# Exploring a nanobody's interface with an ABM domain protein

The target was an ABM domain-containing protein from Actinomycetes: MANRLRIAVFYRAPETDPGAVERVYHEVSATMKGTAGLAGNELLHDVLDPAGYVVLSEWTDLAAFQAWDTSPGHRSTSPLDEFQDLDPARRKSFALWEVIAGY

The starting binder was a 120-residue nanobody: DVQLVESGGGLVQAGGSLGLSCAASGTISSNNVMGWYRQAPGKQREMVATSNRGGNTYYADSAKGRFTISRDNAKNTVYLQMNSLKPEDTAVYYCNYDARLSILLSEHYWGQGTQVTVSS

Predicted structure:
């Protein structure tokens, strides 16, 4: 059985609409119900940066995530794209982890 | 494919101002980041300023307070207003279009570059 995959996508709310990421996250997540291989979906707020957010998702394996990411179906998350945090100091606007242990 | 048409470069005296423009055409993605990079002779290309469609902007430290990026999403055009120019701003300025195809996949398009020369 392939290990579960955790995906973090980093977002930044605009100063003019500090609730934008939270609002759009809920709208997008409602449309993602039943997505093949999606095992979890959470919104995290950066406690040190009021504008910073992470959508943390869990997938059954990398193949499931890649299938979704490369398909037109990923467009259900496109309303969040305009808030993706592209700060070059971060180096990447996303991160991928394989879960290798847990309690 | 995306084609980029840059304009606005030239020669200007230190302390002066210059505006750059870059229009994108072709297959325009719904999610994209447009911006400006520059390369001085003998140096690596560096980010100057970028803007996503939602209005979030990023500036290099060397540009903050002097340069302003803006965009017209209806025209798929990005602008860079450069004020208080210094000789160290002399470089070829490149427009970049990042077609954000998926979380893992970007496709970058580059303009041919426009020369900005700031004389003392």
């Amino acid at each position: 059985m392939a290990n579960r995959l955790r995906i973090a996508v980093f977002y930044r709310a605009p100063e003019t609409d500090p609730g934008a990421v939270e609002r759009v996250y809920h709208e997008v997540s409602a449309t993602m119900k039943g997505t093949a291989g999606l095992a979890g979906n959470e919104l995290l707020h950066d406690v040190l940066d009021p504008a910073g957010y992470v959508v943390l998702s869990e997938w059954t394996d990398l193949a499931a995530f890649q299938a979704w990411d490369t398909s037109p179906g990923h467009r259900s998350t496109s309303p969040l794209d305009e808030f993706q945090d592209l700060d070059p100091a971060r180096r990447k606007s996303f991160a991928l982890w394989e879960v290798i242990a847990g309690y | 494919d995306v084609q980029l048409v840059e304009s606005g470069g030239g020669l200007v005296q230190a302390g002066g101002s210059l505006g750059l423009s870059c229009a994108a055409s072709g297959t325009i993605s719904s999610n994209n980041v447009m911006g400006w990079y520059r390369q001085a002779p003998g140096k690596q290309r560096e980010m100057v300023a970028t803007s996503n469609r939602g209005g979030n902007t990023y500036y290099a430290d060397s540009a903050k307070g002097r340069f302003t990026i803006s965009r017209d999403n209806a025209k798929n055009t990005v602008y860079l207003q450069m004020n208080s120019l210094k000789p160290e701003d002399t470089a070829v300025y490149y427009c970049n279009y990042d077609a954000r195809l998926s979380i893992l996949l970007s496709e970058h398009y580059w303009g041919q570059g426009t020369q900005v020369t700031v004389s003392s």

The site combined a helical stretch of the target from F65 to F83, the loop from Q84 to P88, and neighbouring strand residues including V9, R12, F94 and L96. The nanobody's CDR1 and CDR2 lay mainly along target residues D81 to P88, while CDR3 reached D69 and a hydrophobic patch around F65 and F94. Residues are numbered sequentially along each chain, not by an antibody scheme.

All structures and binding outcomes here were computed, with no affinity measurements behind them. Every change was made in the nanobody, and each mutant was compared with the parent sequence, meaning the best design up to that point.

## The CDR3 edge and the target's Q84–P88 loop

The L101F mutant was predicted to bind more weakly. In CDR3, L101 had only grazed target H74, and with phenylalanine there the complex could not be modelled confidently. The rigid ring may have fitted poorly in this setting, though no contacts confirmed that.

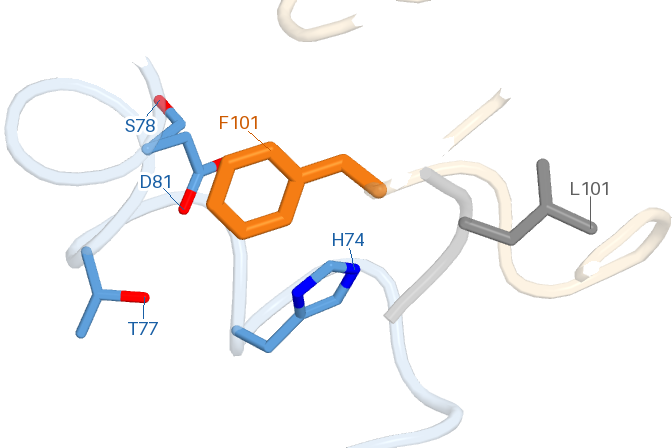
L101F laid onto the parent's pose near target H74, T77, S78 and D81, with the old side chain gray, the new one orange and target residues blue. In every panel, a dashed line is a polar contact in that particular model; the text counts only contacts that most of the models share.

Y58H, in CDR2, left predicted binding about the same. Like tyrosine, histidine lay against target L86, D87 and P88 and hydrogen-bonded to the L86 backbone. It exchanged a bond to target D85 for one to the D87 backbone, while binder N56 lost its bond to the target R12 backbone. The smaller ring apparently did comparable work, but was not kept.

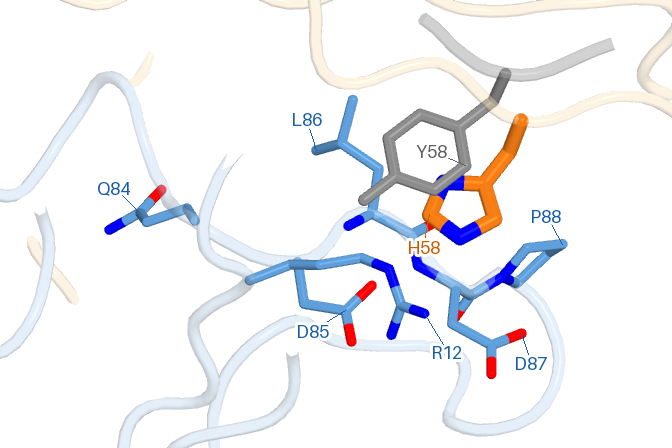
Y58H beside target R12 and Q84 to P88.

A mutant combining G54A, Y58W and D98F was predicted to bind more tightly and became the parent sequence. In CDR2, G54 had hardly reached target E82, whereas alanine packed against E82 and F83 and made a backbone-to-backbone hydrogen bond with E82. W58 gave up tyrosine's hydrogen bonds but covered the target loop from D85 to P88. In CDR3, F98 brushed target Q84, where aspartate had made no lasting contact. This comparison alone could not divide the credit among the changes.

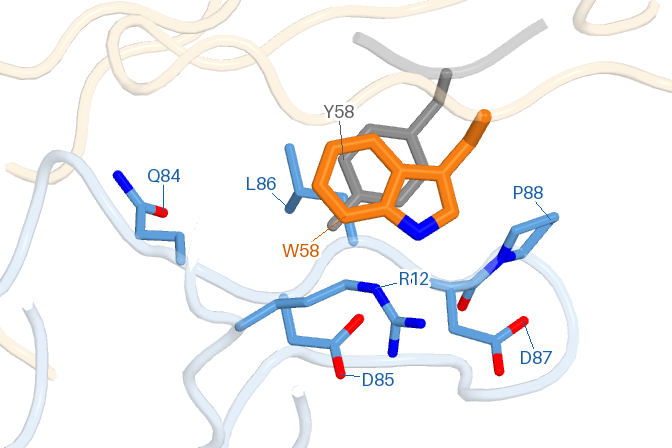
Y58W with target R12 and the Q84–P88 loop.

On this new parent, L101F again gave weaker predicted binding. Leucine had skimmed target S76, phenylalanine skimmed H74 instead, and binder N52 gained packing against target E82. These small shifts did not explain the loss.

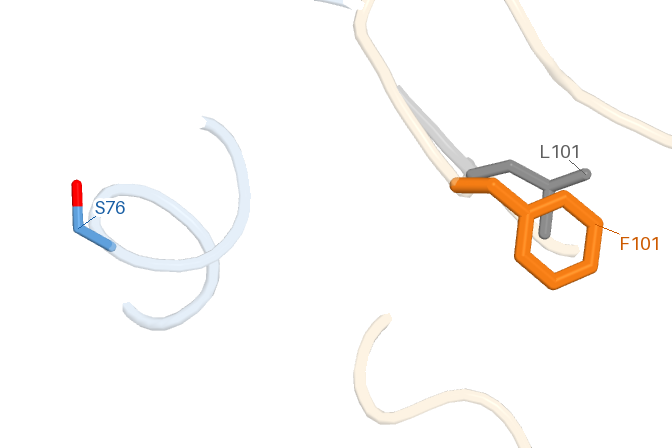
L101F near target S76.

The L101T mutant was also predicted to bind more weakly. Slight contact with target S76 gave way to a hydrogen bond from the threonine's backbone to target H74. An added hydrogen bond was thus no guarantee of improvement, and the cause of the decline remained unclear.

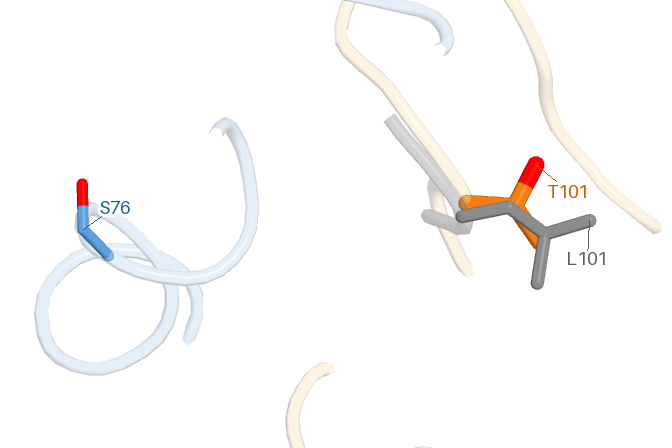
L101T shown with target S76.

## Around the target's D81–F83 turn and its neighbours

Reverting position 54 with A54G produced a mutant predicted to bind far more weakly. Glycine only grazed target P14 and E82, losing alanine's packing on E82 and F83 and its backbone bond. Binder N31 and N52 lost hydrogen bonds to target D81 and the Q84 backbone, and W58 slipped off D85, although F98 gained contact with L86. This isolated alanine's value: its methyl group probably filled a small space while making CDR2 less flexible.

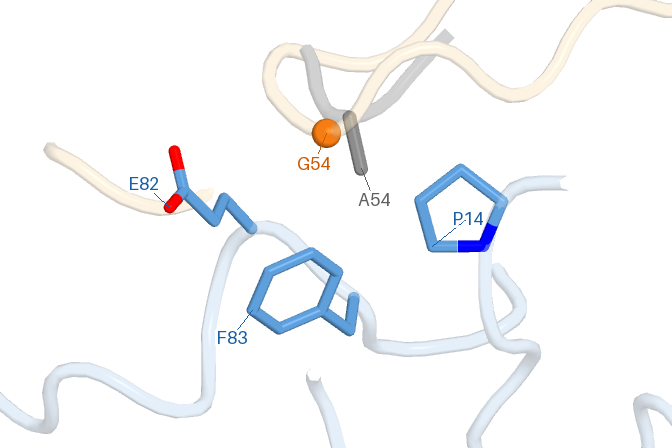
A54G next to target P14, E82 and F83.

With N52L, predicted binding was much weaker. In CDR2, asparagine had hydrogen-bonded to the backbone of target E82 and Q84, which leucine's side chain could not do. Leucine rested on target L86 instead, and binder N31, A54 and N56 each lost an interaction. Exposed target backbone seemed to need a polar partner here.

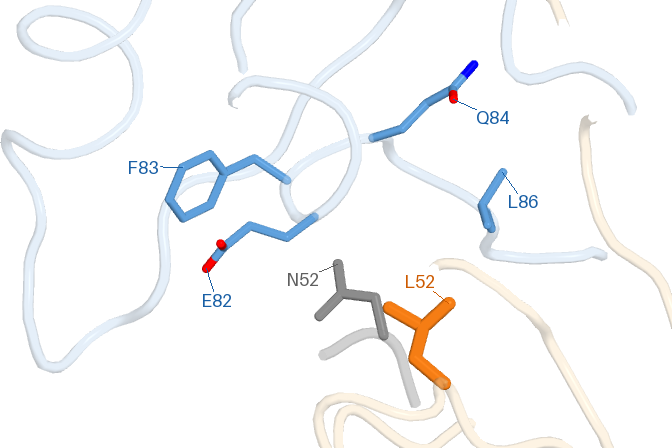
N52L among target E82, F83, Q84 and L86.

The CDR3 mutant R100Y was likewise predicted to bind far more weakly. Arginine had formed a salt bridge with target D81 and a hydrogen bond with S93, and the tyrosine mutant had no reliable docked structure. A neutral ring presumably could not replace a long, positively charged side chain between these partners.

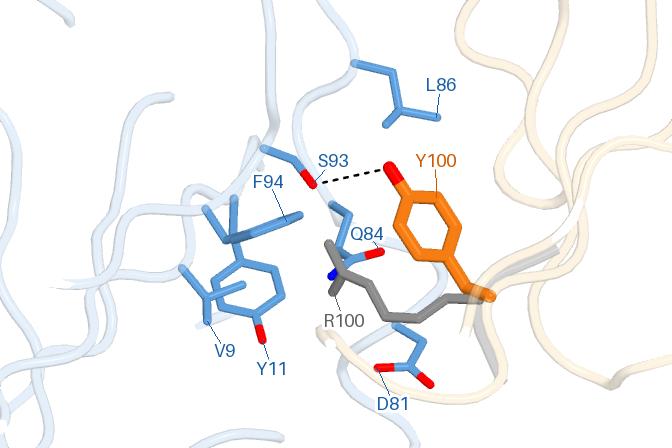
R100Y with target residues including Y11, D81, Q84, S93 and F94.

Together, F98L, L101I and I103S made predicted binding much weaker. Binder F98 and L101 had touched the target only lightly, but I103 had nestled among target V9, F65, W68 and F94, with its backbone bonded to D69. The mutant could not be placed with confidence. Putting a small polar serine into that hydrophobic patch was the likeliest cause, though it was never tested alone.

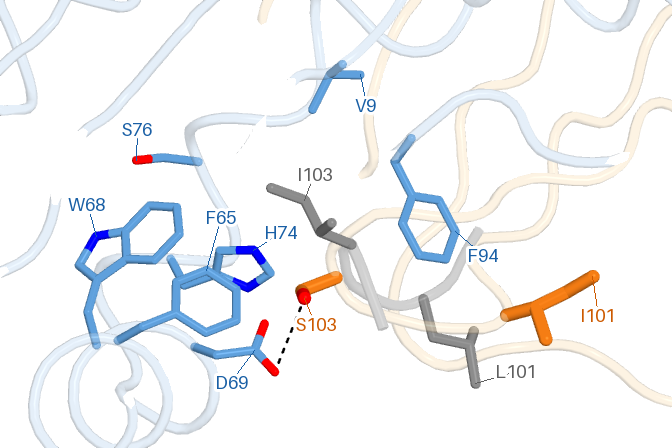
I103S and L101I with target residues including V9, F65, W68, H74 and F94.

The W58H mutant was predicted to bind far more weakly. Tryptophan had spanned target D85 to P88, while histidine covered just D87 and P88. Binder F98 picked up contact with target L86, but A54 lost its backbone bond to E82. Histidine had matched tyrosine earlier, yet its small ring apparently could not substitute for tryptophan's broad face.

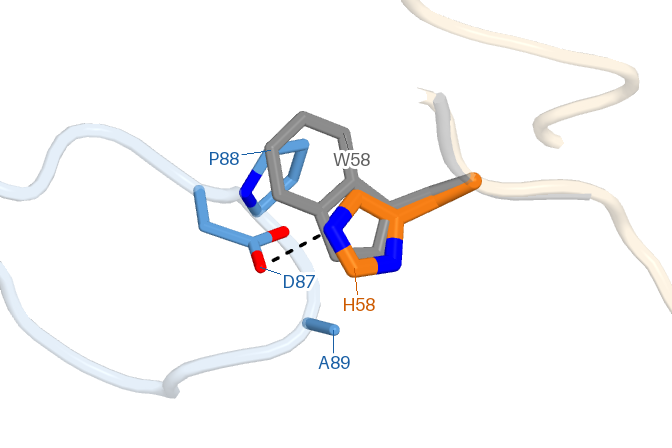
W58H near target D87, P88 and A89, with the old binder laid onto the new pose.

Combining V33I, N52V and N56D also led to much weaker predicted binding. In the parent, V33 of CDR1 had rested on target L86, N52 had bonded to the E82 and Q84 backbone, and N56 had packed against R12 and bonded to its backbone. No trustworthy arrangement emerged for the mutant. Losing the N52 amide fitted the N52L result, but the other changes may have contributed.

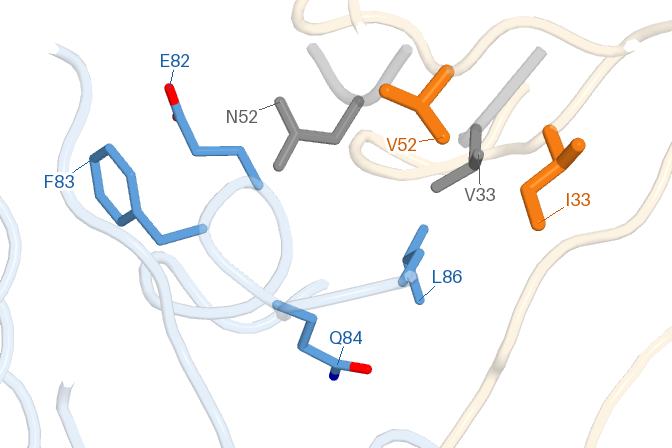
N52V and V33I beside target E82, F83, Q84 and L86.

## The rim at target R75 and the surfaces around L86 and D69

L105E yielded a mutant predicted to bind more tightly, and it was carried forward as the parent sequence. This CDR3 leucine had made no consistent contact, whereas glutamate formed a salt bridge with R75 on a target helix. Binder R100 also gained packing against target D81. Pairing opposite charges probably put an idle position to use.

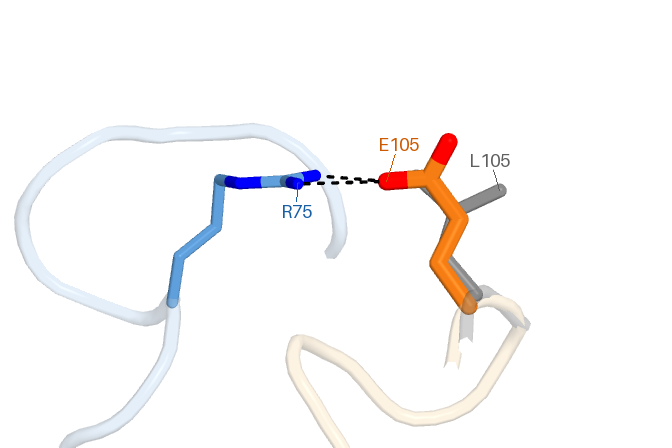
L105E with target R75.

Restoring tyrosine through W58Y weakened predicted binding. Tyrosine recovered its hydrogen bonds to target D85 and the L86 backbone, but lacked tryptophan's packing against D85 and, in this parent, R12. Binder A54 lost its backbone bond, and R100 lost packing on target D81 and Q84. Broad coverage appeared to matter more here than hydrogen bonding.

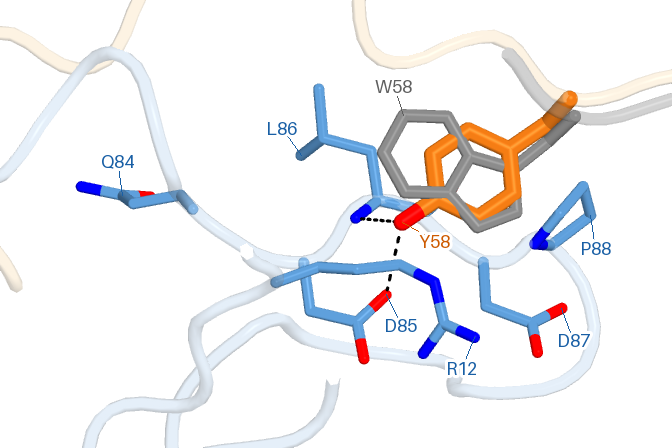
W58Y against target R12 and Q84 to P88.

The V33M mutant was predicted to bind much more weakly. Both side chains touched target L86, so the differences lay elsewhere. Binder R100 lost its salt bridge and packing with target D81, turning to Q84 and F94, and A54 lost its backbone bond to E82. The longer methionine may have crowded its neighbours out of position.

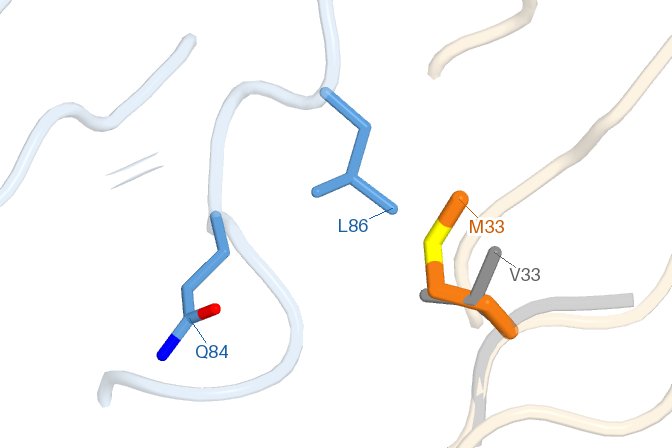
V33M near target Q84 and L86.

For S102W, predicted binding was far weaker. This CDR3 serine had sat against target D69 and hydrogen-bonded to it, and the tryptophan mutant gave no dependable model of the complex. The large ring removed the hydroxyl and probably had too little room beside the target helix.

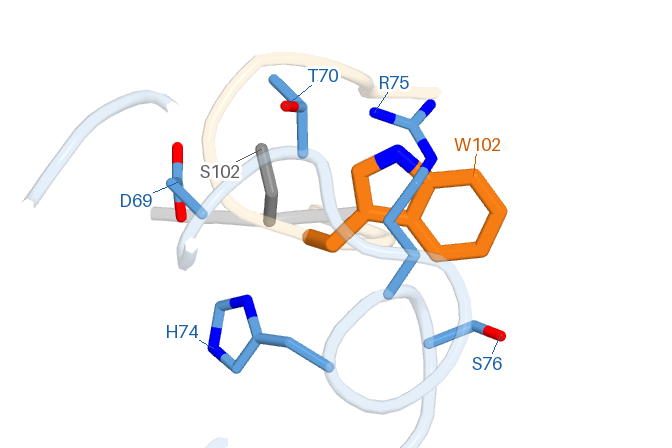
S102W laid onto the parent's pose near target D69, T70, H74, R75 and S76.

The V33A mutant was predicted to bind more tightly and became the parent sequence. Alanine only brushed target Q84 and L86, giving up valine's packing. However, binder T50 now packed against target L86, R53 against E82, and F98 against Q84, which R100 no longer leaned on. Taken with V33M, this suggested that less bulk let the surrounding residues settle onto the target.

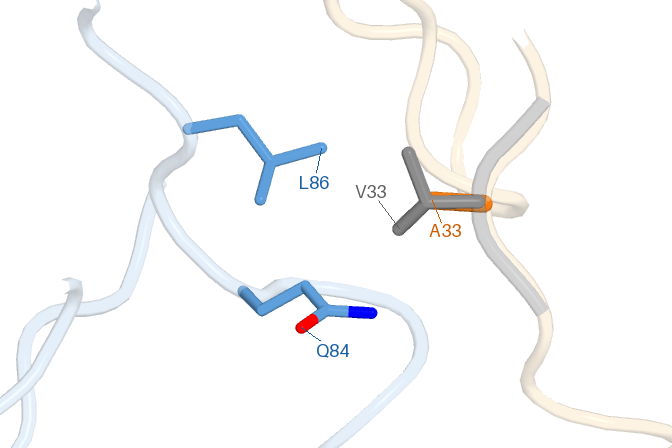
V33A beside target Q84 and L86.

In this background, L101F was predicted to bind about as tightly as the parent and was not adopted. Leucine had grazed target R75, phenylalanine made no persistent contact, and binder F98 gained packing on target L86. The earlier penalty for phenylalanine therefore seemed to depend on context, for reasons the contacts did not reveal.

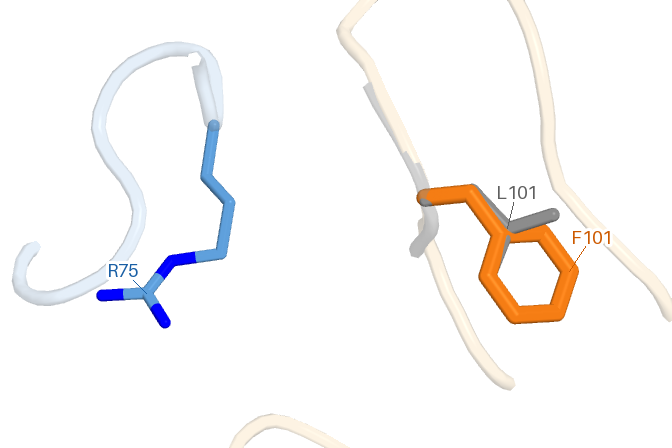
L101F shown with target R75.

## The whole interface

The best design carried V33A, G54A, Y58W, D98F and L105E: DVQLVESGGGLVQAGGSLGLSCAASGTISSNNAMGWYRQAPGKQREMVATSNRAGNTWYADSAKGRFTISRDNAKNTVYLQMNSLKPEDTAVYYCNYFARLSILESEHYWGQGTQVTVSS

It was predicted to bind far more tightly than the starting nanobody, with a confidently modelled interface. The salt bridge from binder E105 to target R75 was not among its steady contacts, leaving that explanation tentative.

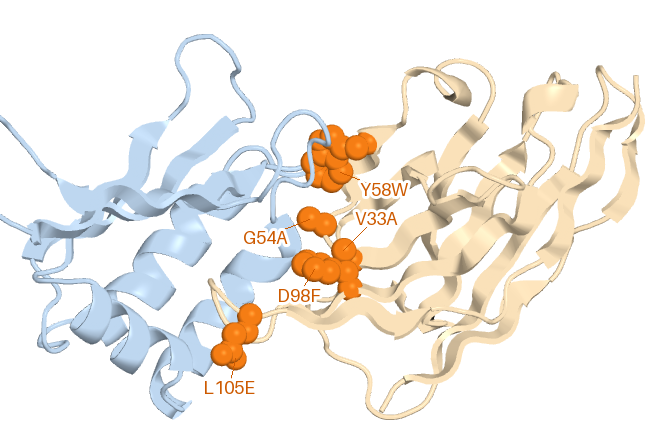
The final complex, with the target pale blue, the binder pale orange and side chains that differ from the start as orange spheres.

In CDR2, the predictions favored a broad aromatic residue at 58 over the target's D85–P88 loop, alanine at 54 against E82 and F83, and asparagine at 52 to meet the target backbone. In CDR3, they favored arginine at 100 for target D81 and S93, a small polar residue at 102 for D69, and glutamate at 105 near R75. Hydrophobic I103 and L104 occupied the target's F65 and F94 patch, although neither was tested alone, and the separate value of F98 remained unknown. In CDR1, a small residue at 33 did best.

The predictions argued against extra bulk at binder positions 33 and 102, glycine at 54, smaller rings at 58, and losing the amide at 52 or the charge at 100. No replacement improved on L101. Overall, they favored a binder that covered the target's loop, satisfied its exposed backbone and charges, and left neighbouring side chains room to pack.